Editing a nanobody against a mycobacterial DUF1876 protein

The target is a DUF1876 domain-containing protein from Mycobacterium: MTTIPDNIAPVHAPPDAIEVHDWVPRGEGLAVRVFDGTVREAAGFTIQVGGVQHENGTCRRWVGIEAAGRTVGATMEPESIRQLSAALSAAADEIEARR

The starting nanobody, numbered sequentially like the target, is: QVQLQESGGGLVQAGGSLRLSCAASGRDSSIRSLGWFRQAPGKEREFVATVRVRGKSTVYADFVKGRFTLSRDNAKNMVYLQMNSLKPEDTAVYYCGASLSFFFSISEELYLYWGQGTQVTVSS

Co-folded model of the target and the binder:
Amino acid sequence: MTTIPDNIAPVHAPPDAIEVHDWVPRGEGLAVRVFDGTVREAAGFTIQVGGVQHENGTCRRWVGIEAAGRTVGATMEPESIRQLSAALSAAADEIEARR
Amino acid sequence: QVQLQESGGGLVQAGGSLRLSCAASGRDSSIRSLGWFRQAPGKEREFVATVRVRGKSTVYADFVKGRFTLSRDNAKNMVYLQMNSLKPEDTAVYYCGASLSFFFSISEELYLYWGQGTQVTVSS
Repeated sequence: MTTIPDNIAPVHAPPDAIEVHDWVPRGEGLAVRVFDGTVREAAGFTIQVGGVQHENGTCRRWVGIEAAGRTVGATMEPESIRQLSAALSAAADEIEARR
Repeated sequence: QVQLQESGGGLVQAGGSLRLSCAASGRDSSIRSLGWFRQAPGKEREFVATVRVRGKSTVYADFVKGRFTLSRDNAKNMVYLQMNSLKPEDTAVYYCGASLSFFFSISEELYLYWGQGTQVTVSS
């Protein structure tokens, strides 16, 4: 009699994950895995969601932007993404006002 | 499994140069980026430079722009950090990290494989 039941529930992949990588131990017994989320294409840019998932199921996500195979800036938190979006919209409005 | 080995650290005078190397072994086609980070005593590890394994895109931290150059040898799975005009504040342990993320990132959290580090000491 040596069997210990495996009663640790599996950590489900993040619902938005397109690809999930192997768990990697991180010192104090907590493991972390990288996941890749959705990809959007717009105006020659590739906009990517991705992040990390911890063993307790919690996630942290960022957005990355690439153009012509080059990363544009750092990975962004939602607030920074919204600031960039607002700035781009304002620039477009300025151009349209000068028709 | 990915194994990373740094080399090339040492003691150098301010204004001098060093070239760090990182060898990746264990051949994992899932590696998307190789990067350099550094950690000074009593400080958090901070981003230095990274390169995408395919496509050759590079990003540098603002504090190293113009002084450090990152390059690759695709055939050997090697990445190099040429460090010029070194300053005492560049003194740190330099780590090579590998990221599996689809997108290109400077966030340390996305680099899950790390080398042992190599000490760089810049004297004034």

Every structure and binding effect described here is predicted by computation rather than measured.

What does S101A/E109W do to the starting design, our first template? Both positions lie in the nanobody's CDR3 loop, and neither has known contacts because the template has no reliable pose. By the model, the candidate is about as likely to bind as before. Removing a hydroxyl and trading an acid for a large aromatic still leaves the pose unsettled, and the template stays.

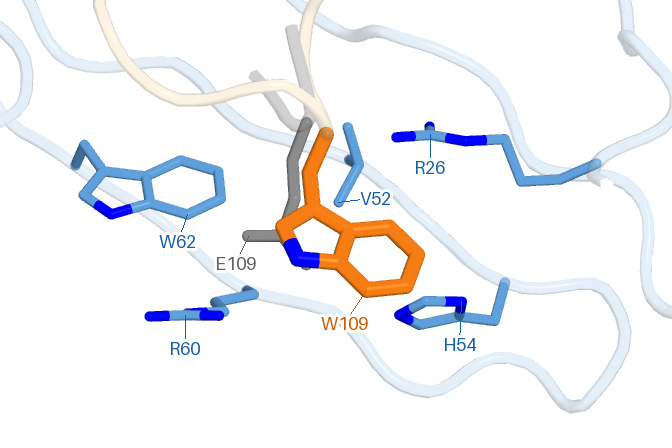
E109W near target R60 and W62, with the old side chain gray, the new one orange and target residues blue. Each close-up shows one of several predicted models, with close polar atoms joined by dashes; the text goes by what most predictions agree on, which may be fewer bonds.

How about F102R, which puts a positive charge in place of a CDR3 ring with no established partner? The predicted chance of binding hardly moves. Again no trustworthy pose emerges, so there are no contacts to interpret, and the edit is dropped.

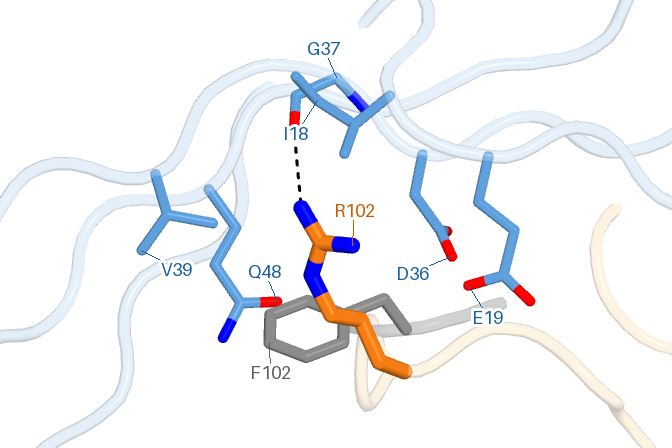
F102R with target E19, D36 and Q48.

What follows from I106T/S107E, at two more CDR3 positions without known contacts? This candidate is far more likely to bind, by the model, and becomes the template. A pose appears in which T106 rests against target A74 and hydrogen-bonds with T75 through backbone and side chain, while E107 lies against target W62. Threonine keeps isoleucine's branched shape but adds a hydroxyl, which plausibly suits this partly polar loop, though the two edits share the credit.

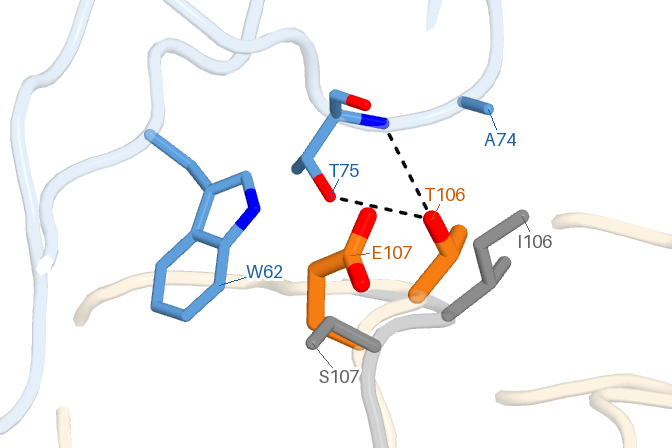
I106T/S107E with target W62, A74 and T75.

What happens with F102S/F104L in CDR3, where F102 makes a backbone hydrogen bond to target D36 and F104 leans on target T71? The model finds binding far more likely, and both edits enter the template. S102 keeps the backbone bond, sits against D36 and adds a side-chain hydrogen bond, while L104 only grazes target T71 and T75. Binder R32 gains a salt bridge to target E19 and binder L100 engages target H21, although binder S57, S101 and F103 each give up a contact. A hydroxyl probably suits D36 better than a ring does, but neither edit is tested alone.

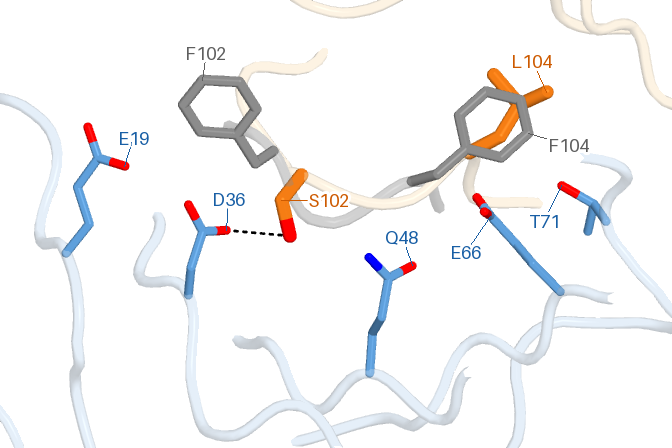
F102S/F104L with target D36, Q48 and T71.

Does L100P/E107T change matters? In CDR3, L100 contacts target H21 and bonds to it through the backbone, and E107 lies on target W62 and T75, close to the like charge of E77. Binding is predicted to be about equally likely, so the template stands. P100 preserves the H21 contacts and reaches target V34, while T107 keeps the packing without the charge. Those gains may be offset as binder S105 loses its bond to target T75 and binder E109 its packing on target R60.

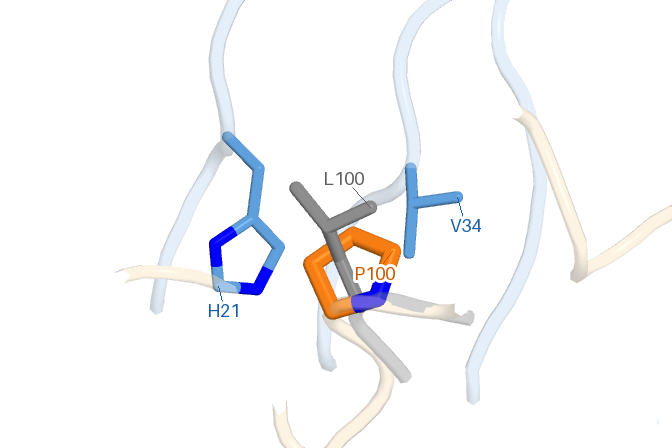
L100P with target H21 and V34.

What is the effect of S105Y/Y113L in CDR3, given that S105 hydrogen-bonds to target T75 and Y113 covers target V24? The candidate is much less likely to bind, by the model, and is discarded. Y105 bonds to the backbone of target A74 instead, L113 scarcely reaches V24, and the pose shifts, breaking binder S102's bonds to target D36. Added bulk at 105, lost coverage at 113 or both could be responsible.

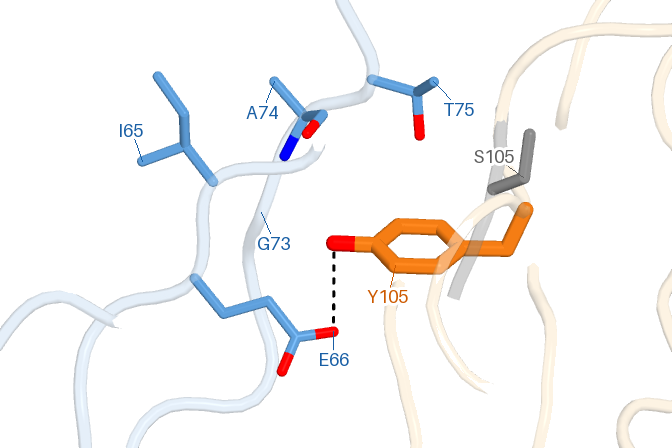
S105Y with target E66, A74 and T75.

Where does L104Y/Y111R lead? Of these CDR3 residues, L104 just brushes target T71 and T75, and Y111 has no lasting contact with the target. The modelled likelihood of binding falls sharply, and neither edit is kept. No reliable pose remains. Since the old residues touched so little, their contacts do not explain the loss, which may involve the loop's own shape.

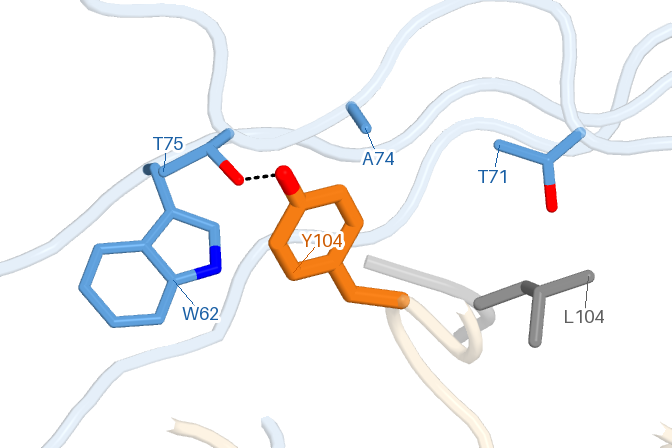
L104Y with target W62, T71 and T75.

How does L100H/L110G compare, when CDR3's L100 holds target H21 and its L110 lies across target G51 and W62? By the model it is far less likely to bind, so the template is unchanged. H100 still touches H21 but lacks the backbone bond, and G110 makes only faint contact with target V34 and V52. Binder S102 also leaves target D36, which bonds to binder S101 instead. Glycine removes a hydrophobic side chain and loosens the backbone, a plausible cause that cannot be separated from the histidine's effect.

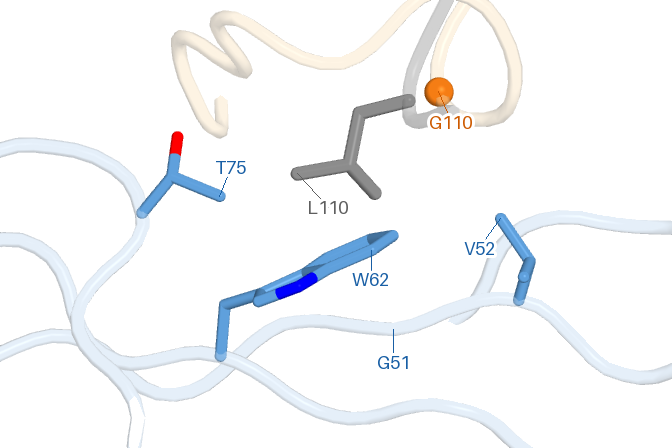
L110G with target G51, V52 and W62.

What of Y111M alone, at a CDR3 position with no steady partner on the target? Binding becomes much less likely in the model, and the edit is rejected. M111 merely skims target R26. Further off, binder L100 loses its backbone bond to target H21, binder S102 no longer packs against target D36, and binder S57 switches from target G69 to T71. The tyrosine may brace CDR3 from within the nanobody, which would also fit the result with Y111R.

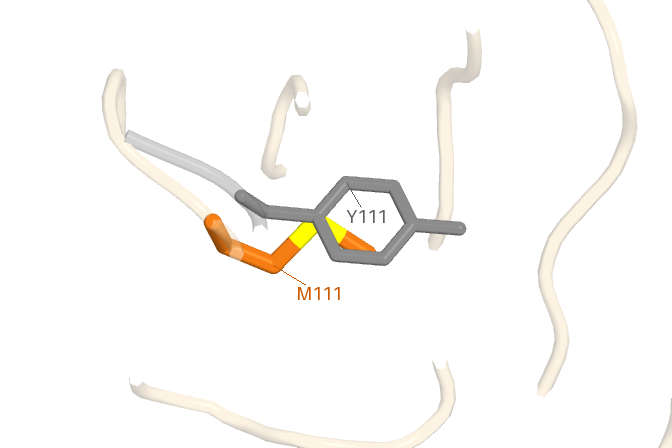
Y111M, with no target residue close enough to be drawn.

What comes of F103L, where the CDR3 ring spreads over target Q48, G50, W62, V63, G64 and T75? The model rates this candidate plainly less likely to bind, and F103 stays. Leucine retains Q48, G50 and W62 but misses the rest, and binder S105 and E107 lose contacts with target T75. Glycines in a strand leave a shallow hollow, which a broad, flat ring probably fills better than leucine can.

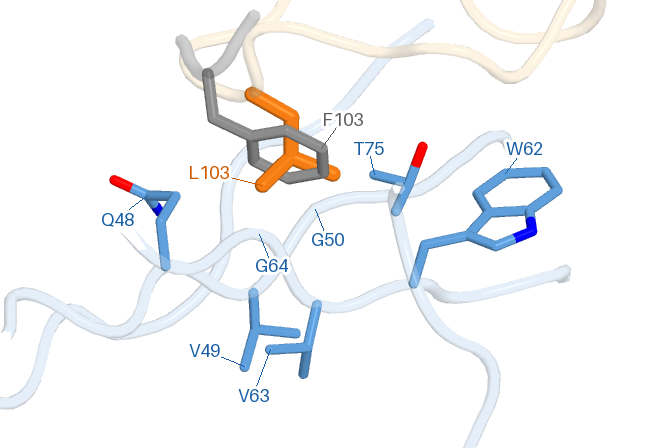
F103L with target Q48, G50, W62, V63, G64 and T75.

How does S102V/L110G fare in CDR3, with S102 hydrogen-bonded to target D36 and L110 resting on target G51 and W62? Its predicted chance of binding is far lower, and it is set aside. V102 has no hydroxyl and hardly meets D36, while G110 again only brushes target V34 and V52. The binder's R32 salt bridge and L100 backbone bond go too. Both candidates carrying L110G suffer, which casts suspicion on that edit without isolating it.

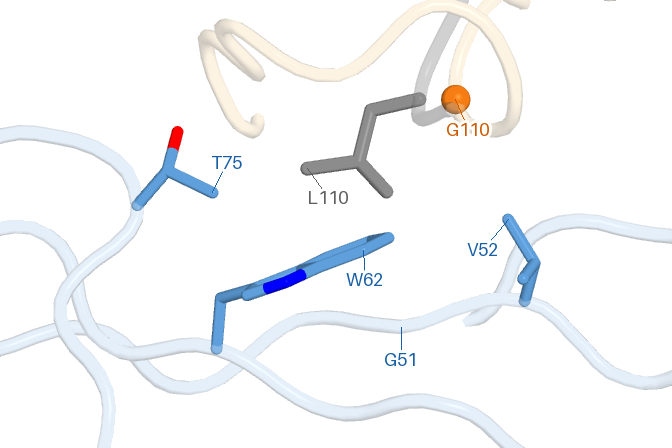
L110G with target G51, V52 and W62.

What does L112F do, replacing the CDR3 leucine that nestles among target V24, V32, R33 and V34? It makes binding far less likely, by the model, so the leucine remains. The ring keeps the valines and reaches target V52 but loses R33. Binder R32 parts from target E19, and binder L100 loses its bond to target H21. Hydrophobicity alone seems insufficient here, as the larger, rigid ring may seat the loop differently.

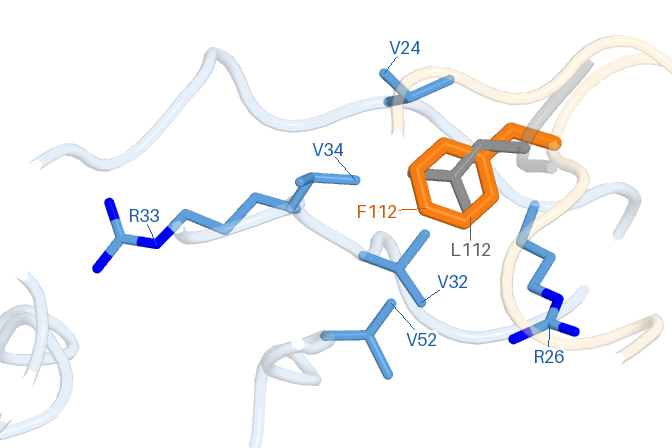
L112F with target V24, V32, R33, V34 and V52.

What results from E109P/L110V? In CDR3, E109 lies against target R60 and W62 and forms a salt bridge with R60, while L110 spans target G51 and W62. The candidate is predicted to be much less likely to bind and is not carried forward. Both new residues touch only W62, and the binder's bonds to target E19 and H21 disappear. The missing charge pair, valine's shorter reach and proline's constrained backbone could each contribute.

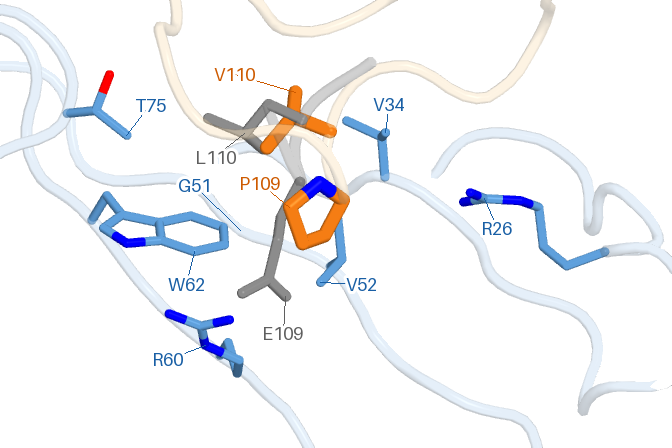
E109P/L110V with target G51, R60 and W62.

How does L112P alter things at the CDR3 position that touches target V24, V32, R33 and V34? The model makes it less likely to bind, though the drop is smaller than with phenylalanine, and the template holds. Proline keeps only V24 and V34, and binder S105 loses its bond to target T75. With a smaller residue and a larger one both falling short, leucine's shape appears to be what this patch prefers.

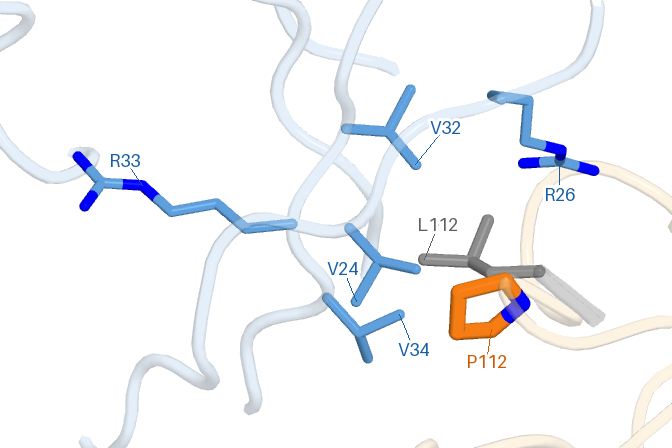
L112P with target V24, V32, R33 and V34.

What about R32H/S57Q? Binder R32 in CDR1 forms a salt bridge with target E19, and S57 in CDR2 hydrogen-bonds to the backbone of target G69. By the model, binding is neither clearly more nor less likely, and the template is retained. H32 finds no stable partner, Q57 only grazes G69, and binder F103 loses contact with target W62. The two polar links thus look dispensable, so their loss in other candidates was probably a symptom of wider rearrangement.

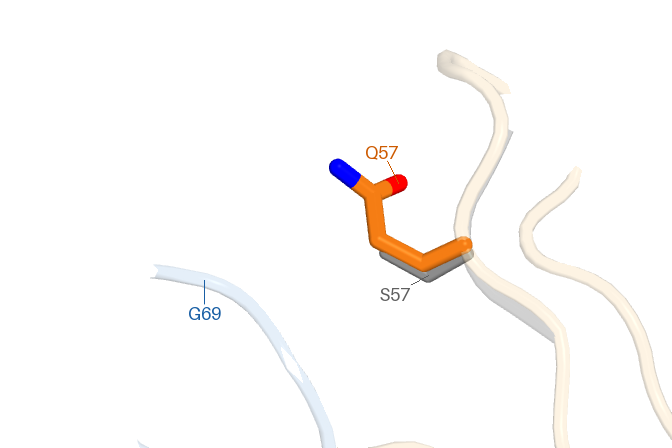
S57Q with target G69.

What is the outcome of S102N/L112W in CDR3, where S102 bonds to target D36 and L112 sits on target V24, V32, R33 and V34? Binding is far less likely according to the model, and both edits are dropped. N102 touches D36 without hydrogen-bonding to it, and W112, for all its size, contacts only V24 and V34. Bonds to target H21 and T75 are lost as well. This fits a need for serine at 102 and leucine at 112, without showing which matters more.

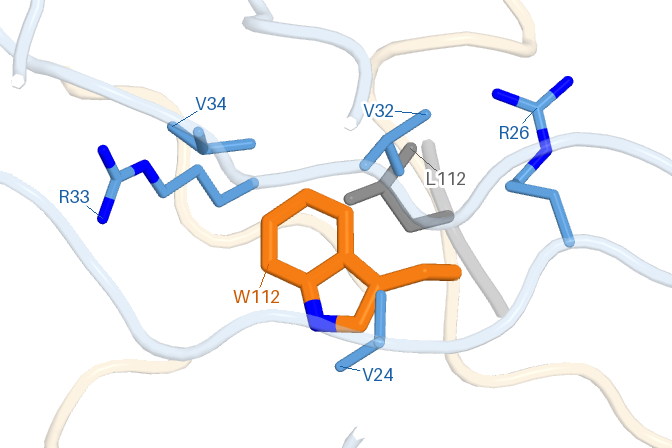
L112W with target V24, V32, R33 and V34.

What does S57D bring to CDR2, where the serine bonds to the backbone of target G69? The candidate is plainly more likely to bind, by the model, and becomes the template. D57 packs against target R70 and T71 and hydrogen-bonds to T71's backbone and side chain, despite the like charge of target E66 nearby. A short carboxylate is a good hydrogen-bond acceptor and may also benefit from R70's positive charge. Serine reached T71 in several weaker candidates, so the advantage probably lies in gripping it while leaving the CDR3 contacts intact.

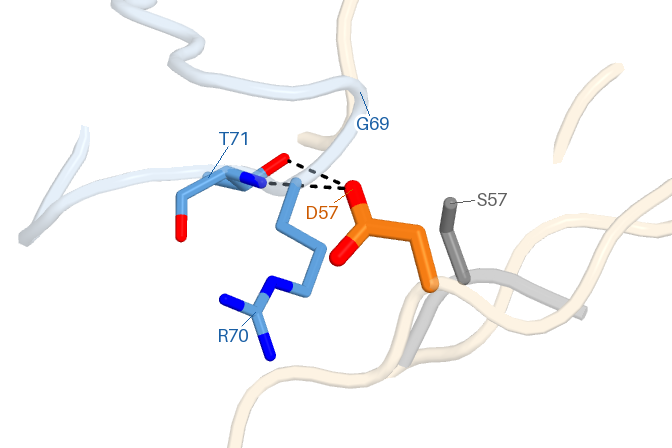
S57D with target G69, R70 and T71.

The best design overall carries S57D, F102S, F104L, I106T and S107E. It has a confidently predicted interface and, by the model, is far more likely to bind than the start: QVQLQESGGGLVQAGGSLRLSCAASGRDSSIRSLGWFRQAPGKEREFVATVRVRGKDTVYADFVKGRFTLSRDNAKNMVYLQMNSLKPEDTAVYYCGASLSSFLSTEEELYLYWGQGTQVTVSS

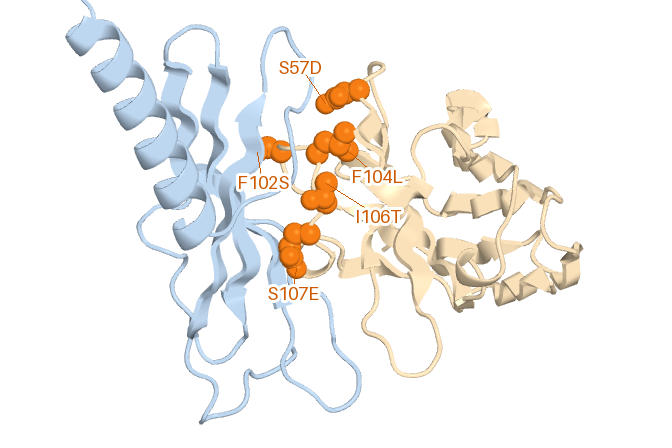
The final complex, with the target pale blue, the binder pale orange and side chains that differ from the start as orange spheres.

The predictions favor a binder whose CDR3 covers the target's strands with closely fitted hydrophobic side chains. Single edits support a flat aromatic at binder 103, over target G50, W62 and G64, and leucine at 112, against target V24, V32, R33 and V34. They also support tyrosine at 111, despite its lack of steady target contact. Paired edits suggest keeping leucine at 110 on target G51 and W62 and, less firmly, tyrosine at 113 on target V24.

Around this core, the model favors short polar residues: aspartate at binder 57 for target T71 and, on paired evidence, serine at 102 for target D36 and threonine at 106 for target T75. Binder R52 and E109 form salt bridges with target E66 and R60, though neither bridge is tested alone. Binder positions 32, 100 and 107 appear to allow some variation, provided 100 keeps its backbone bond to target H21. The predictions argue against shrinking 103 or 110, resizing 112, replacing Y111, or taking on new contacts at the cost of the CDR3 hydrogen bonds to target H21, D36 and T75.